# Designing a minibinder for a Flavobacterium LTXXQ motif protein

An arginine stands out at one end of this binding site, offering a positive charge beside a stretch of nonpolar and aromatic side chains. It belongs to our target, an LTXXQ motif family protein from Flavobacterium, whose partner here is a helical minibinder of 94 residues.

Target sequence: MKKFIALFFMIVSFSVAANAQDRQKEIAKKVQNDITALTAYIPLSDTQKVAIEKGLVMKHQNLSPELSEARKKELVKVVDHYLRAPLTQAQLQKLDANPKLVKQLVSE

Starting binder: FAEQVRRKGEALAELKRQVAVVKAGKAQGLPVERERQRLRRELYALAREVRALAAAIEEEEERNPGKADEARALRVTLAYIRGQIFIALRQLDQ

The predicted pose of the binder on its target:
């Protein structure tokens, strides 16, 4: 009896971990797509990539159809701060020349 | 400015701890609405302070371009704090 209960608990725990891993991989793919699009346009240092990736992870973790319009605007502003904070003035000028890419990175 | 950014990080950490306590109390069926509204107000107040501090750092960077690396590091930290404020507010709304 106890051996089967322990095995069942182990199997259930493994399934929960597998589902969390699937969500993490999906978010990682979306973040990688965003980073690829950005670096194709503006070269980034490793330090800049790490800082911007944190914002992109946050975006994809929190962007959902259930967000109110007001809450989505707040999220977009926060992600925009993550995107811009690590950039130099020259990189910011180049980024602002492509507002379509900016919209894609912070709101989609 | 570094000291001020550190203090905002500390204020955030304390508020996050209190949000966790309120969420646990709500899950247990305790009456938490007064504390939830207080924390919501404090998180918005912190967000305003962080915005003002970020603006002050940008003004200093404009006046003193030789500090651009320091200003960028502080802006990255403040962006992180703004993200954590967003998450904490969303948790209180749930």
């Amino acid at each position: 009896m106890k051996k089967f209960i322990a095995l069942f608990f182990m199997i259930v725990s493994f399934s929960v971990a597998a589902n969390a891993q699937d969500r993490q991989k999906e978010i990682a793919k979306k973040v990688q797509n965003d980073i690829t699009a950005l670096t194709a346009y503006i070269p980034l240092s490793d330090t800049q990539k790490v800082a911007i990736e944190k914002g992109l992870v946050m975006k994809h973790q929190n962007l959902s159809p259930e967000l109110s319009e007001a809450r989505k605007k707040e999220l977009v502003k926060v992600v925009d701060h993550y995107l811009r904070a690590p950039l130099t003035q020259a990189q910011l000028q180049k980024l602002d020349a492509n507002p379509k890419l900016v919209k894609q990175l912070v709101s989609e | 400015f570094a000291e001020q950014v550190r203090r905002k990080g500390e204020a955030l950490a304390e508020l996050k701890r209190q949000v966790a306590v309120v969420k646990a109390g709500k899950a247990q069926g305790l009456p938490v609405e007064r504390e939830r509204q207080r924390l919501r107000r404090e998180l918005y107040a912190l967000a305003r302070e962080v915005r003002a501090l970020a603006a002050a750092i940008e003004e200093e960077e404009e006046r003193n371009p030789g500090k651009a690396d320091e200003a960028r590091a502080l802006r990255v930290t403040l962006a992180y704090i703004r993200g954590q404020i967003f998450i904490a507010l969303r948790q209180l709304d749930q």

All structures are predictions, and every verdict on binding is computed from them rather than measured.

The binder's third helix runs along the site, from target A85 and P86 to target R71, with helix 2 alongside. Each candidate edits the best design so far, called the parent. Target residues are labelled as such, and all others are the binder's.

## I87L + D93T

On helix 3, I87 grazes target M58 and N62, while D93 forms a salt bridge with target R71. What happens with leucine and threonine in their places?

Result: Computed binding goes down sharply. The binder cannot be placed reliably, so its new contacts are unknown. Removing the negative charge facing target R71 is a plausible cause.

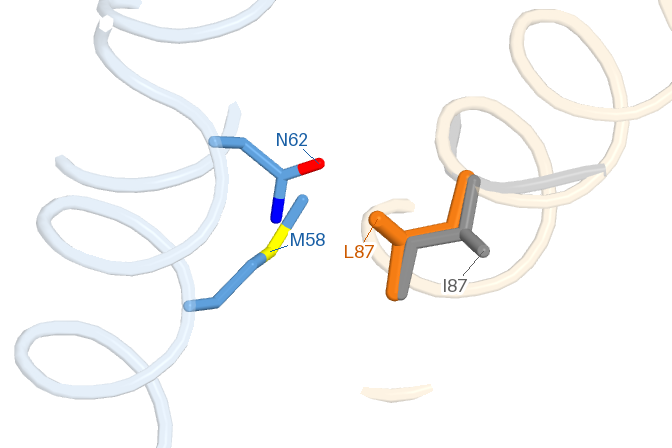
I87L overlaid on the parent's pose, with the old side chain gray, the new one orange, and target M58 and N62 blue. Only one of the repeated predictions is pictured each time, with dashes for its possible hydrogen bonds; the discussion ignores those that don't recur across predictions.

## R75F + F86R

Also on helix 3, R75 hydrogen-bonds to the backbone of target A85, and F86 nestles among target N62, R71, E74 and L75. Can the two trade side chains?

Result: The swap is predicted to destabilize the complex severely, and no dependable pose emerges. Phenylalanine's ring cannot supply that hydrogen bond, and arginine probably sits poorly beside target R71.

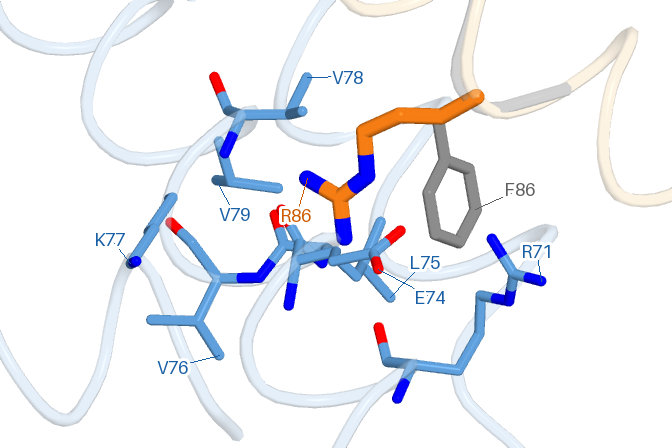
F86R overlaid on the parent's pose, near target R71, E74, L75 and V78.

## E62K + R90K

E62, on helix 2, has no lasting target contact. R90, on helix 3, hydrogen-bonds to target N62 and leans on target L67. How does lysine fare at both positions?

Result: Computed binding goes up, and this candidate becomes the parent. K90 keeps both partners, though not the bond to target N62's backbone, and K62 makes no steady contact. The benefit may be indirect, since Y44 gains hydrogen bonds to target R71 and E74.

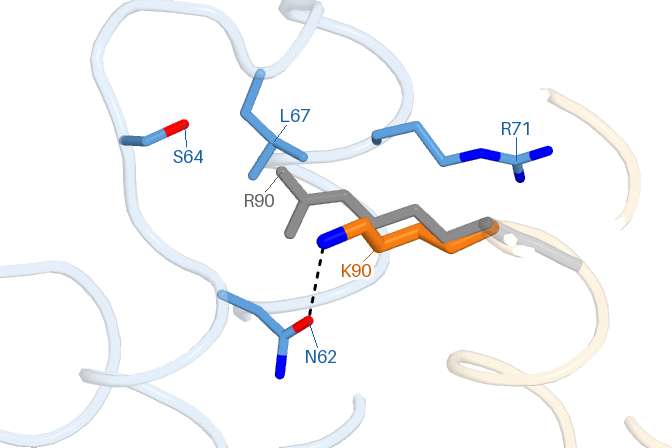
R90K with target N62, S64, L67 and R71.

## R40E + Y80D

R40, on helix 2, holds its positive charge near target R71. Y80, on helix 3, rests against target K54 and Y82. What do acidic replacements do?

Result: They are predicted to stabilize the complex, and both are carried forward in the new parent. E40 forms a salt bridge with target R71, while D80 pairs with target K54 and hydrogen-bonds to target Y82. R82 also gains a bridge to target E74. Better charge matching is the likely reason, though neither edit can be credited alone.

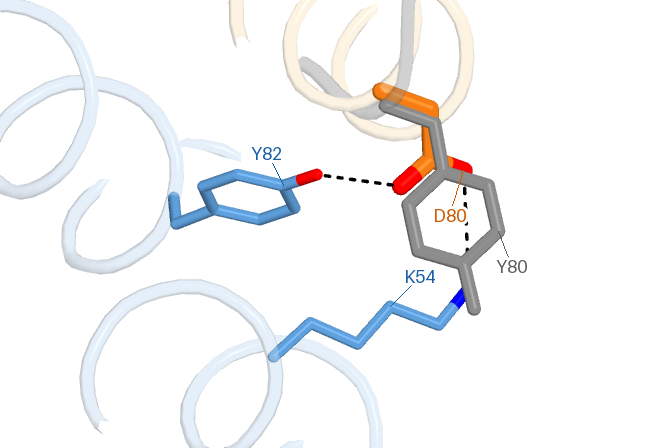
Y80D with target K54 and Y82.

## K62L + G83M

K62 now touches target Q89, and G83, on helix 3, skims target M58, V78 and Y82. How does the site respond to nonpolar side chains here?

Result: The pair is predicted to be deleterious. L62 still meets target Q89, and M83 packs against target M58, L75, V78 and Y82. However, R82 loses its bridge to target E74, which may offset the added packing.

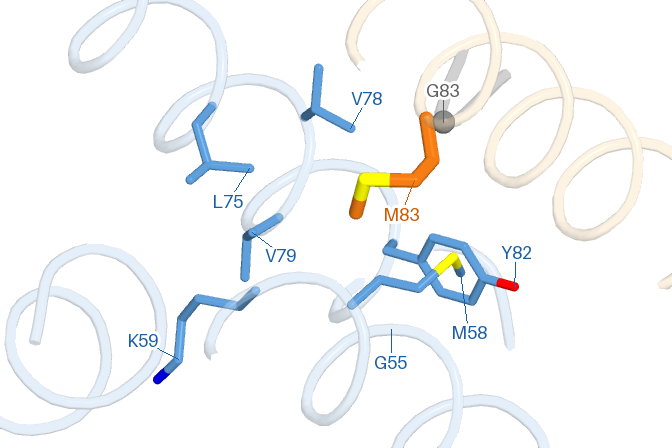
G83M with target M58, L75, V78 and Y82.

## D80T + R82N

D80 pairs with target K54. R82 pairs with target E74 and lies against target K77 and V78. Can uncharged polar residues do these jobs?

Result: Computed binding falls steeply, leaving the binder's position uncertain. Neither replacement can form a salt bridge, which suggests that charge matters at one or both positions.

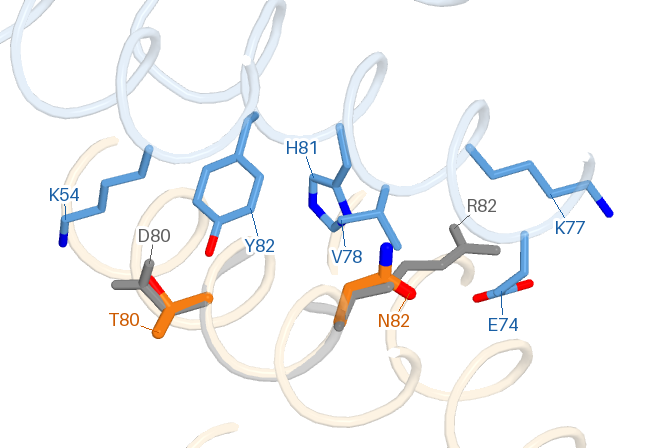
D80T + R82N overlaid on the parent's pose, near target K54, E74, K77 and Y82.

## E40D + E58N

On helix 2, E40 bridges to target R71, and E58 just reaches target Q89 and L92. What comes of shortening both?

Result: The edits are predicted to be neutral, so the parent stays. D40 keeps the bridge, suggesting that either acid serves. N58 and E61 gain hydrogen bonds to target Q89 without evident benefit.

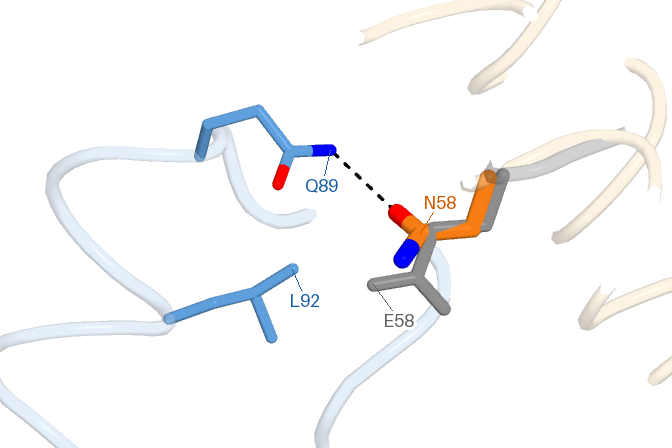
E58N with target Q89 and L92.

## R72N + D93I

R72, on helix 3, lies along the target's loop at P86, L87 and T88, while D93 pairs with target R71. What follows from editing both ends of the interface?

Result: The complex is predicted to be much less stable. N72 and I93 only brush the old partners, and E40 and Y44 lose their bonds to target R71. Loosening at either end could be responsible.

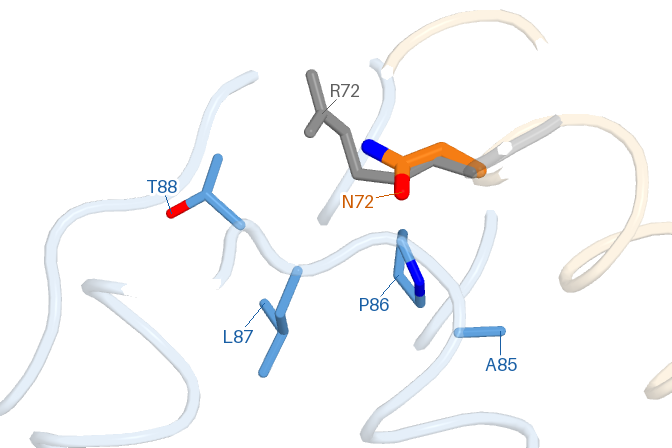
R72N with target A85, P86, L87 and T88.

## E61D + G83S

E61, on helix 2, grazes target Q89, and G83 lightly meets target M58, V78 and Y82. Do a shorter acid and a small polar side chain make a difference?

Result: Computed binding goes down by a wide margin. D61 has no steady contact, and S83 presses on target M58 and Y82. Meanwhile, I87 leaves target M58 and R72 loses part of its loop contact. A hydroxyl may suit this largely nonpolar patch poorly, but the contacts do not clearly explain so large a drop.

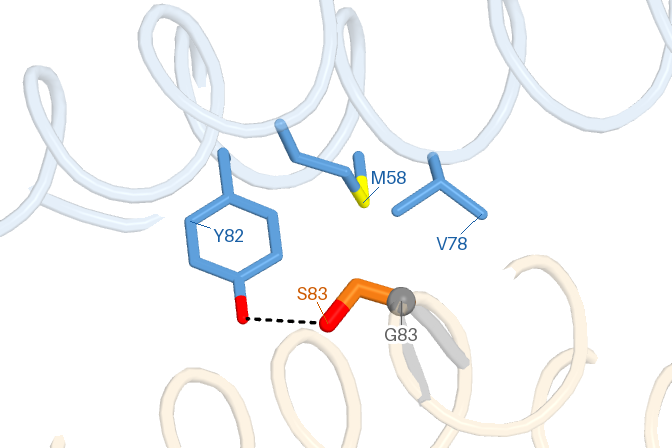
G83S with target M58, V78 and Y82, the parent overlaid on the candidate's pose.

## A47L + L89D

A47, on helix 2, scarcely reaches target E74, and L89, on helix 3, rests on target R71. What if the first grows and the second turns acidic?

Result: Computed binding is about level, and the parent is kept. L47 remains peripheral. D89 forms a salt bridge and a backbone hydrogen bond with target R71, but E40 and Y44 lose their bonds to it. The arginine seems simply to exchange partners.

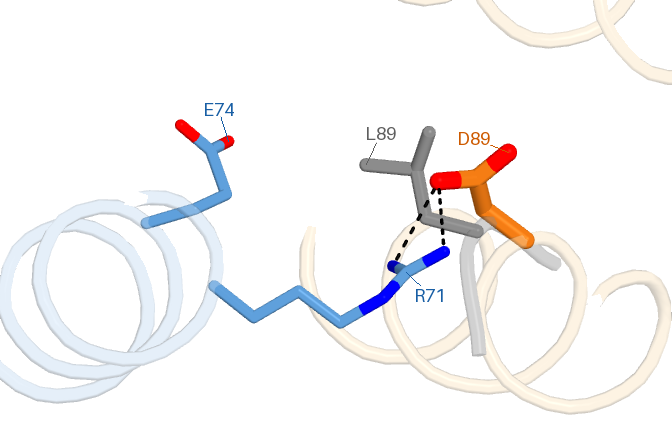
L89D with target R71 and E74.

## E40D + K90R

E40 pairs with target R71, while K90 contacts target N62 and L67. Does side-chain shape matter when the charges stay the same?

Result: The change is predicted to be neutral and is not kept. D40 and R90 hold the same partners. Since restoring arginine has little apparent cost, the earlier gain from E62K + R90K cannot be assigned to K90 alone.

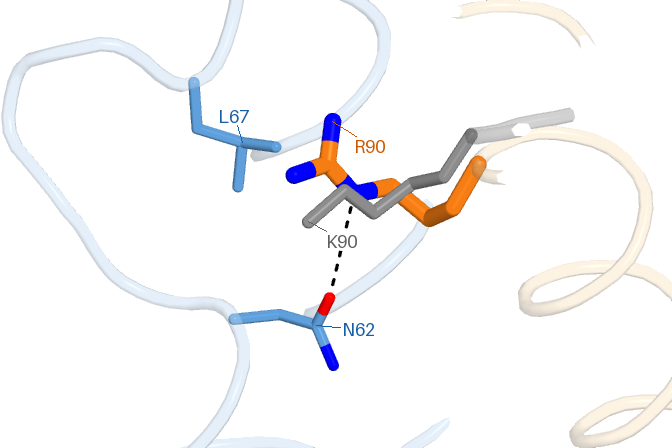
K90R with target N62 and L67.

## E61Y + D93Y

E61 sits at the fringe of target Q89, and D93 bridges to target R71. How do tyrosines compare?

Result: They are predicted to destabilize the complex. Y61 finds no steady partner, and Y93 only skims target R71, which also loses its bonds to E40 and Y44. The same losses accompany D93I, so D93 may help hold that arginine in place.

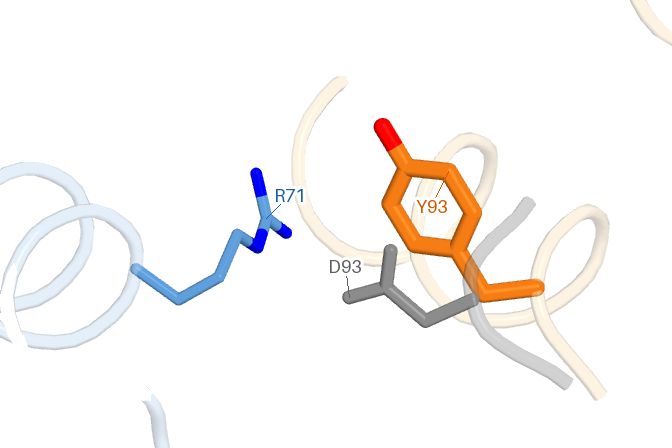
D93Y with target R71.

## Y44D + A79E

Y44, on helix 2, hydrogen-bonds to target R71 and touches target E74. A79, on helix 3, tucks against target H81 and Y82. Do acids suit these positions?

Result: This candidate is predicted to be strongly deleterious. D44 loses steady contact, and E79 keeps target H81 but not target Y82. Aspartate is probably too short to replace tyrosine, and glutamate may fit poorly against the rings.

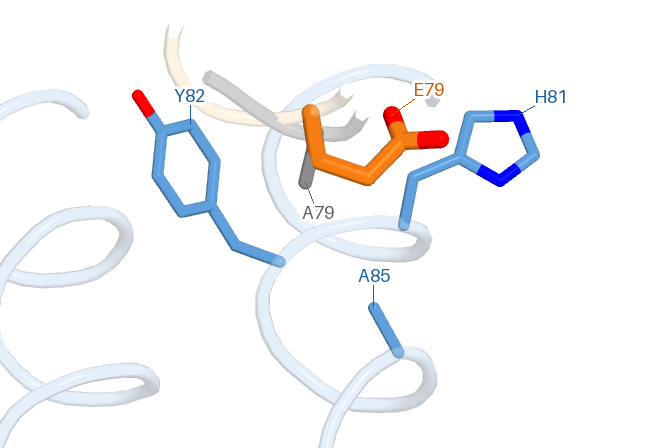
A79E with target H81, Y82 and A85.

## R75F + F86L

In this parent, R75 bonds to the backbone of target A85 and L87, and F86 contacts target M58, N62, R71, E74 and L75. Can phenylalanine and leucine stand in?

Result: Computed binding drops heavily, with no trustworthy pose to inspect. Leucine stays nonpolar but lacks the broad ring, and F75 has no side-chain hydrogen-bond donor. Either could matter.

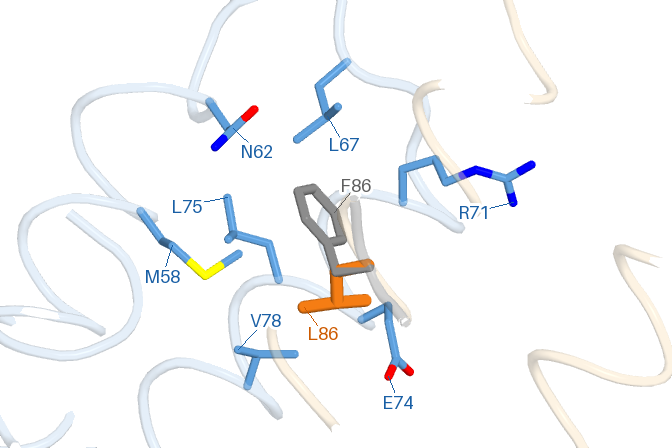
F86L overlaid on the parent's pose, near target M58, N62, R71, E74 and L75.

## R75K + G83W

R75 reaches the backbone of target A85 and L87, while G83 makes glancing contact with target M58, V78 and Y82. What happens with a different positive residue and a much larger ring?

Result: Computed binding hardly moves, and the parent remains. K75 still touches target A85 and makes a backbone hydrogen bond with target H81. W83 lies against target M58 and Y82, perhaps compensating as I87 leaves that methionine. Bulk alone therefore seems not to explain the other outcomes at position 83.

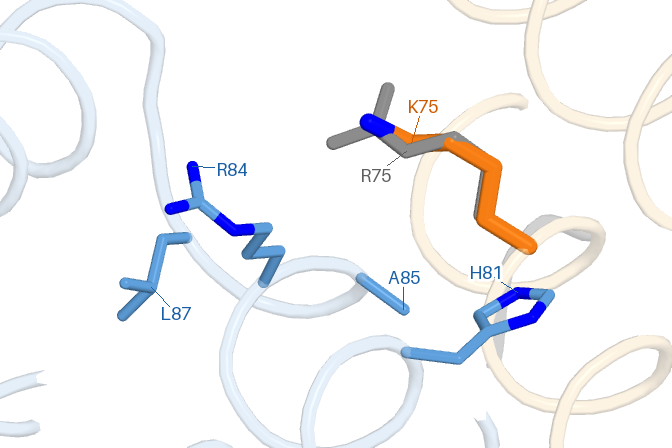
R75K with target H81, R84, A85 and L87.

## R75S + F86V

R75 extends to target A85 and L87, and F86 occupies the patch around target M58 and L75. Are smaller side chains enough?

Result: The pair is predicted to destabilize the complex greatly, and no clear arrangement emerges. Serine and valine probably lack the reach to preserve the old contacts.

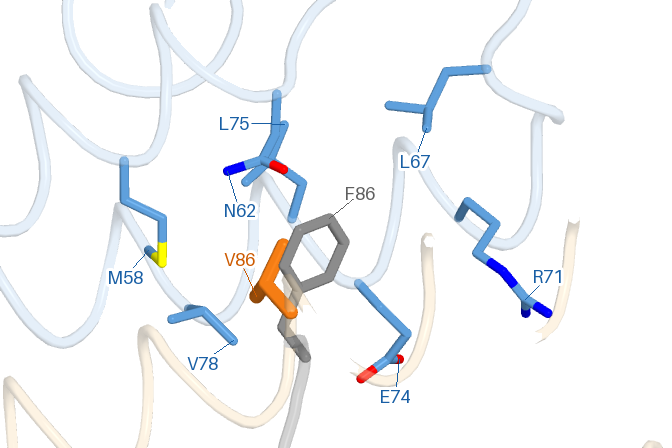
F86V with target M58, N62, R71, E74 and L75.

## E61Y + K90M

E61 brushes target Q89, while K90 hydrogen-bonds to target N62 and touches target L67. What does removing both charges do?

Result: The effect is predicted to be neutral, leaving the parent in place. Y61 rests on target Q89, and M90 on target L67 and R71. Packing may make up for the missing hydrogen bond.

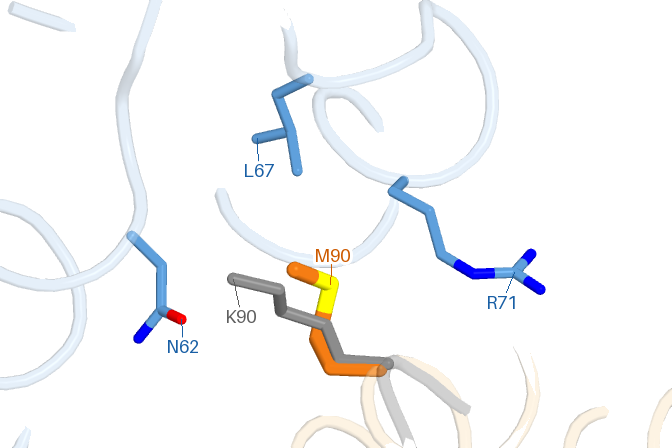
K90M with target N62, L67 and R71.

## K62Q + F86N

K62 meets target Q89, and F86 sits among target M58, L75 and their neighbours. How do amide side chains fare?

Result: Computed binding is far lower, and the new contacts cannot be read with confidence. A small, polar asparagine is probably a poor substitute for the ring, although K62Q may contribute.

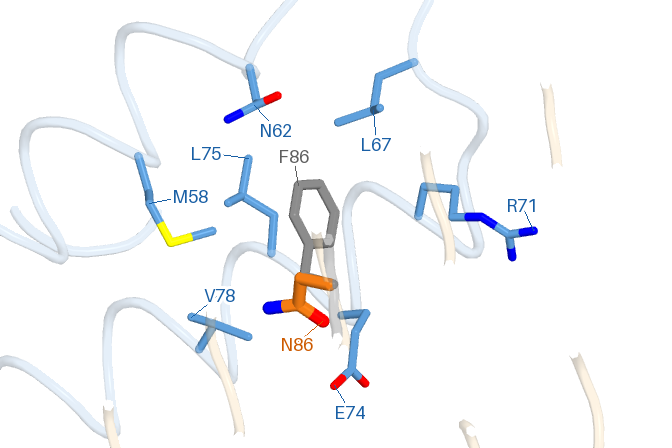
F86N overlaid on the parent's pose, near target M58, N62, R71, E74 and L75.

## F86R + L89V

F86 and L89 both lie against target R71, and F86 also touches target E74. What do arginine and valine make of these charged neighbours?

Result: They are predicted to be highly deleterious, with no reliable placement of the binder. Every candidate that replaces F86 behaves this way, which points to the ring, though each also carries a second edit.

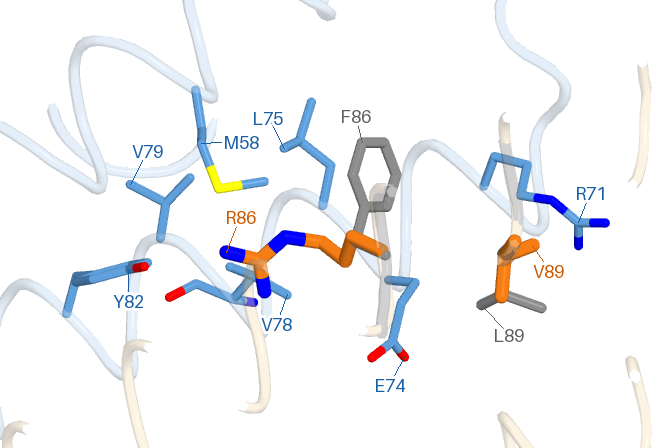
F86R + L89V overlaid on the parent's pose, near target M58, R71, E74 and L75.

## R40E + E62K + Y80D + R90K

The best design combines E62K + R90K with R40E + Y80D. Its computed binding is far above that of the start, and its interface is predicted with confidence.

Final binder: FAEQVRRKGEALAELKRQVAVVKAGKAQGLPVERERQRLERELYALAREVRALAAAIEEEEKRNPGKADEARALRVTLADIRGQIFIALKQLDQ

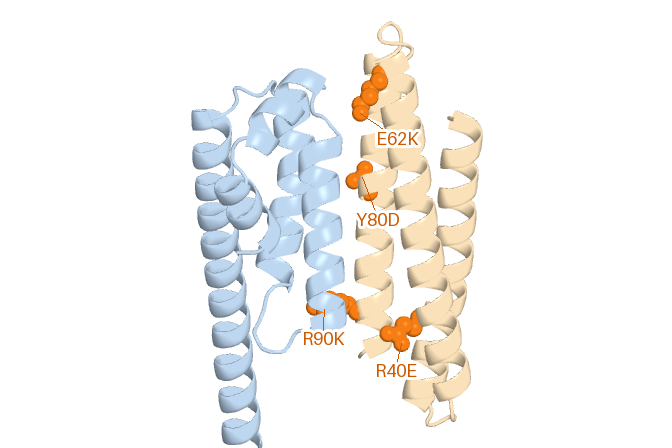
The whole final complex, with the target pale blue, the binder pale orange, and side chains that differ from the start as orange spheres.

## What this target wants from a binder

Because the edits come in pairs, the role of each position is an inference. The predictions favor an interface carried by helix 3, with an aromatic F86 against target M58 and L75 and a small A79 against target H81 and Y82. Long, positive side chains at binder positions 72 and 75 suit the region around target A85 and P86.

They also favor matched charges: D80 facing target K54, R82 facing target E74, and acids at positions 40 and 93 around target R71, supported by Y44. Position 90 is more tolerant, accepting lysine, arginine or methionine, all long enough to reach target L67.

The predictions argue against replacing F86, removing the charge of D93, neutralizing D80 and R82 together, or placing acids at both 44 and 79. Glycine is the cautious choice at 83. Tryptophan is tolerated there alongside R75K, but no candidate that adds packing at this position raises computed binding.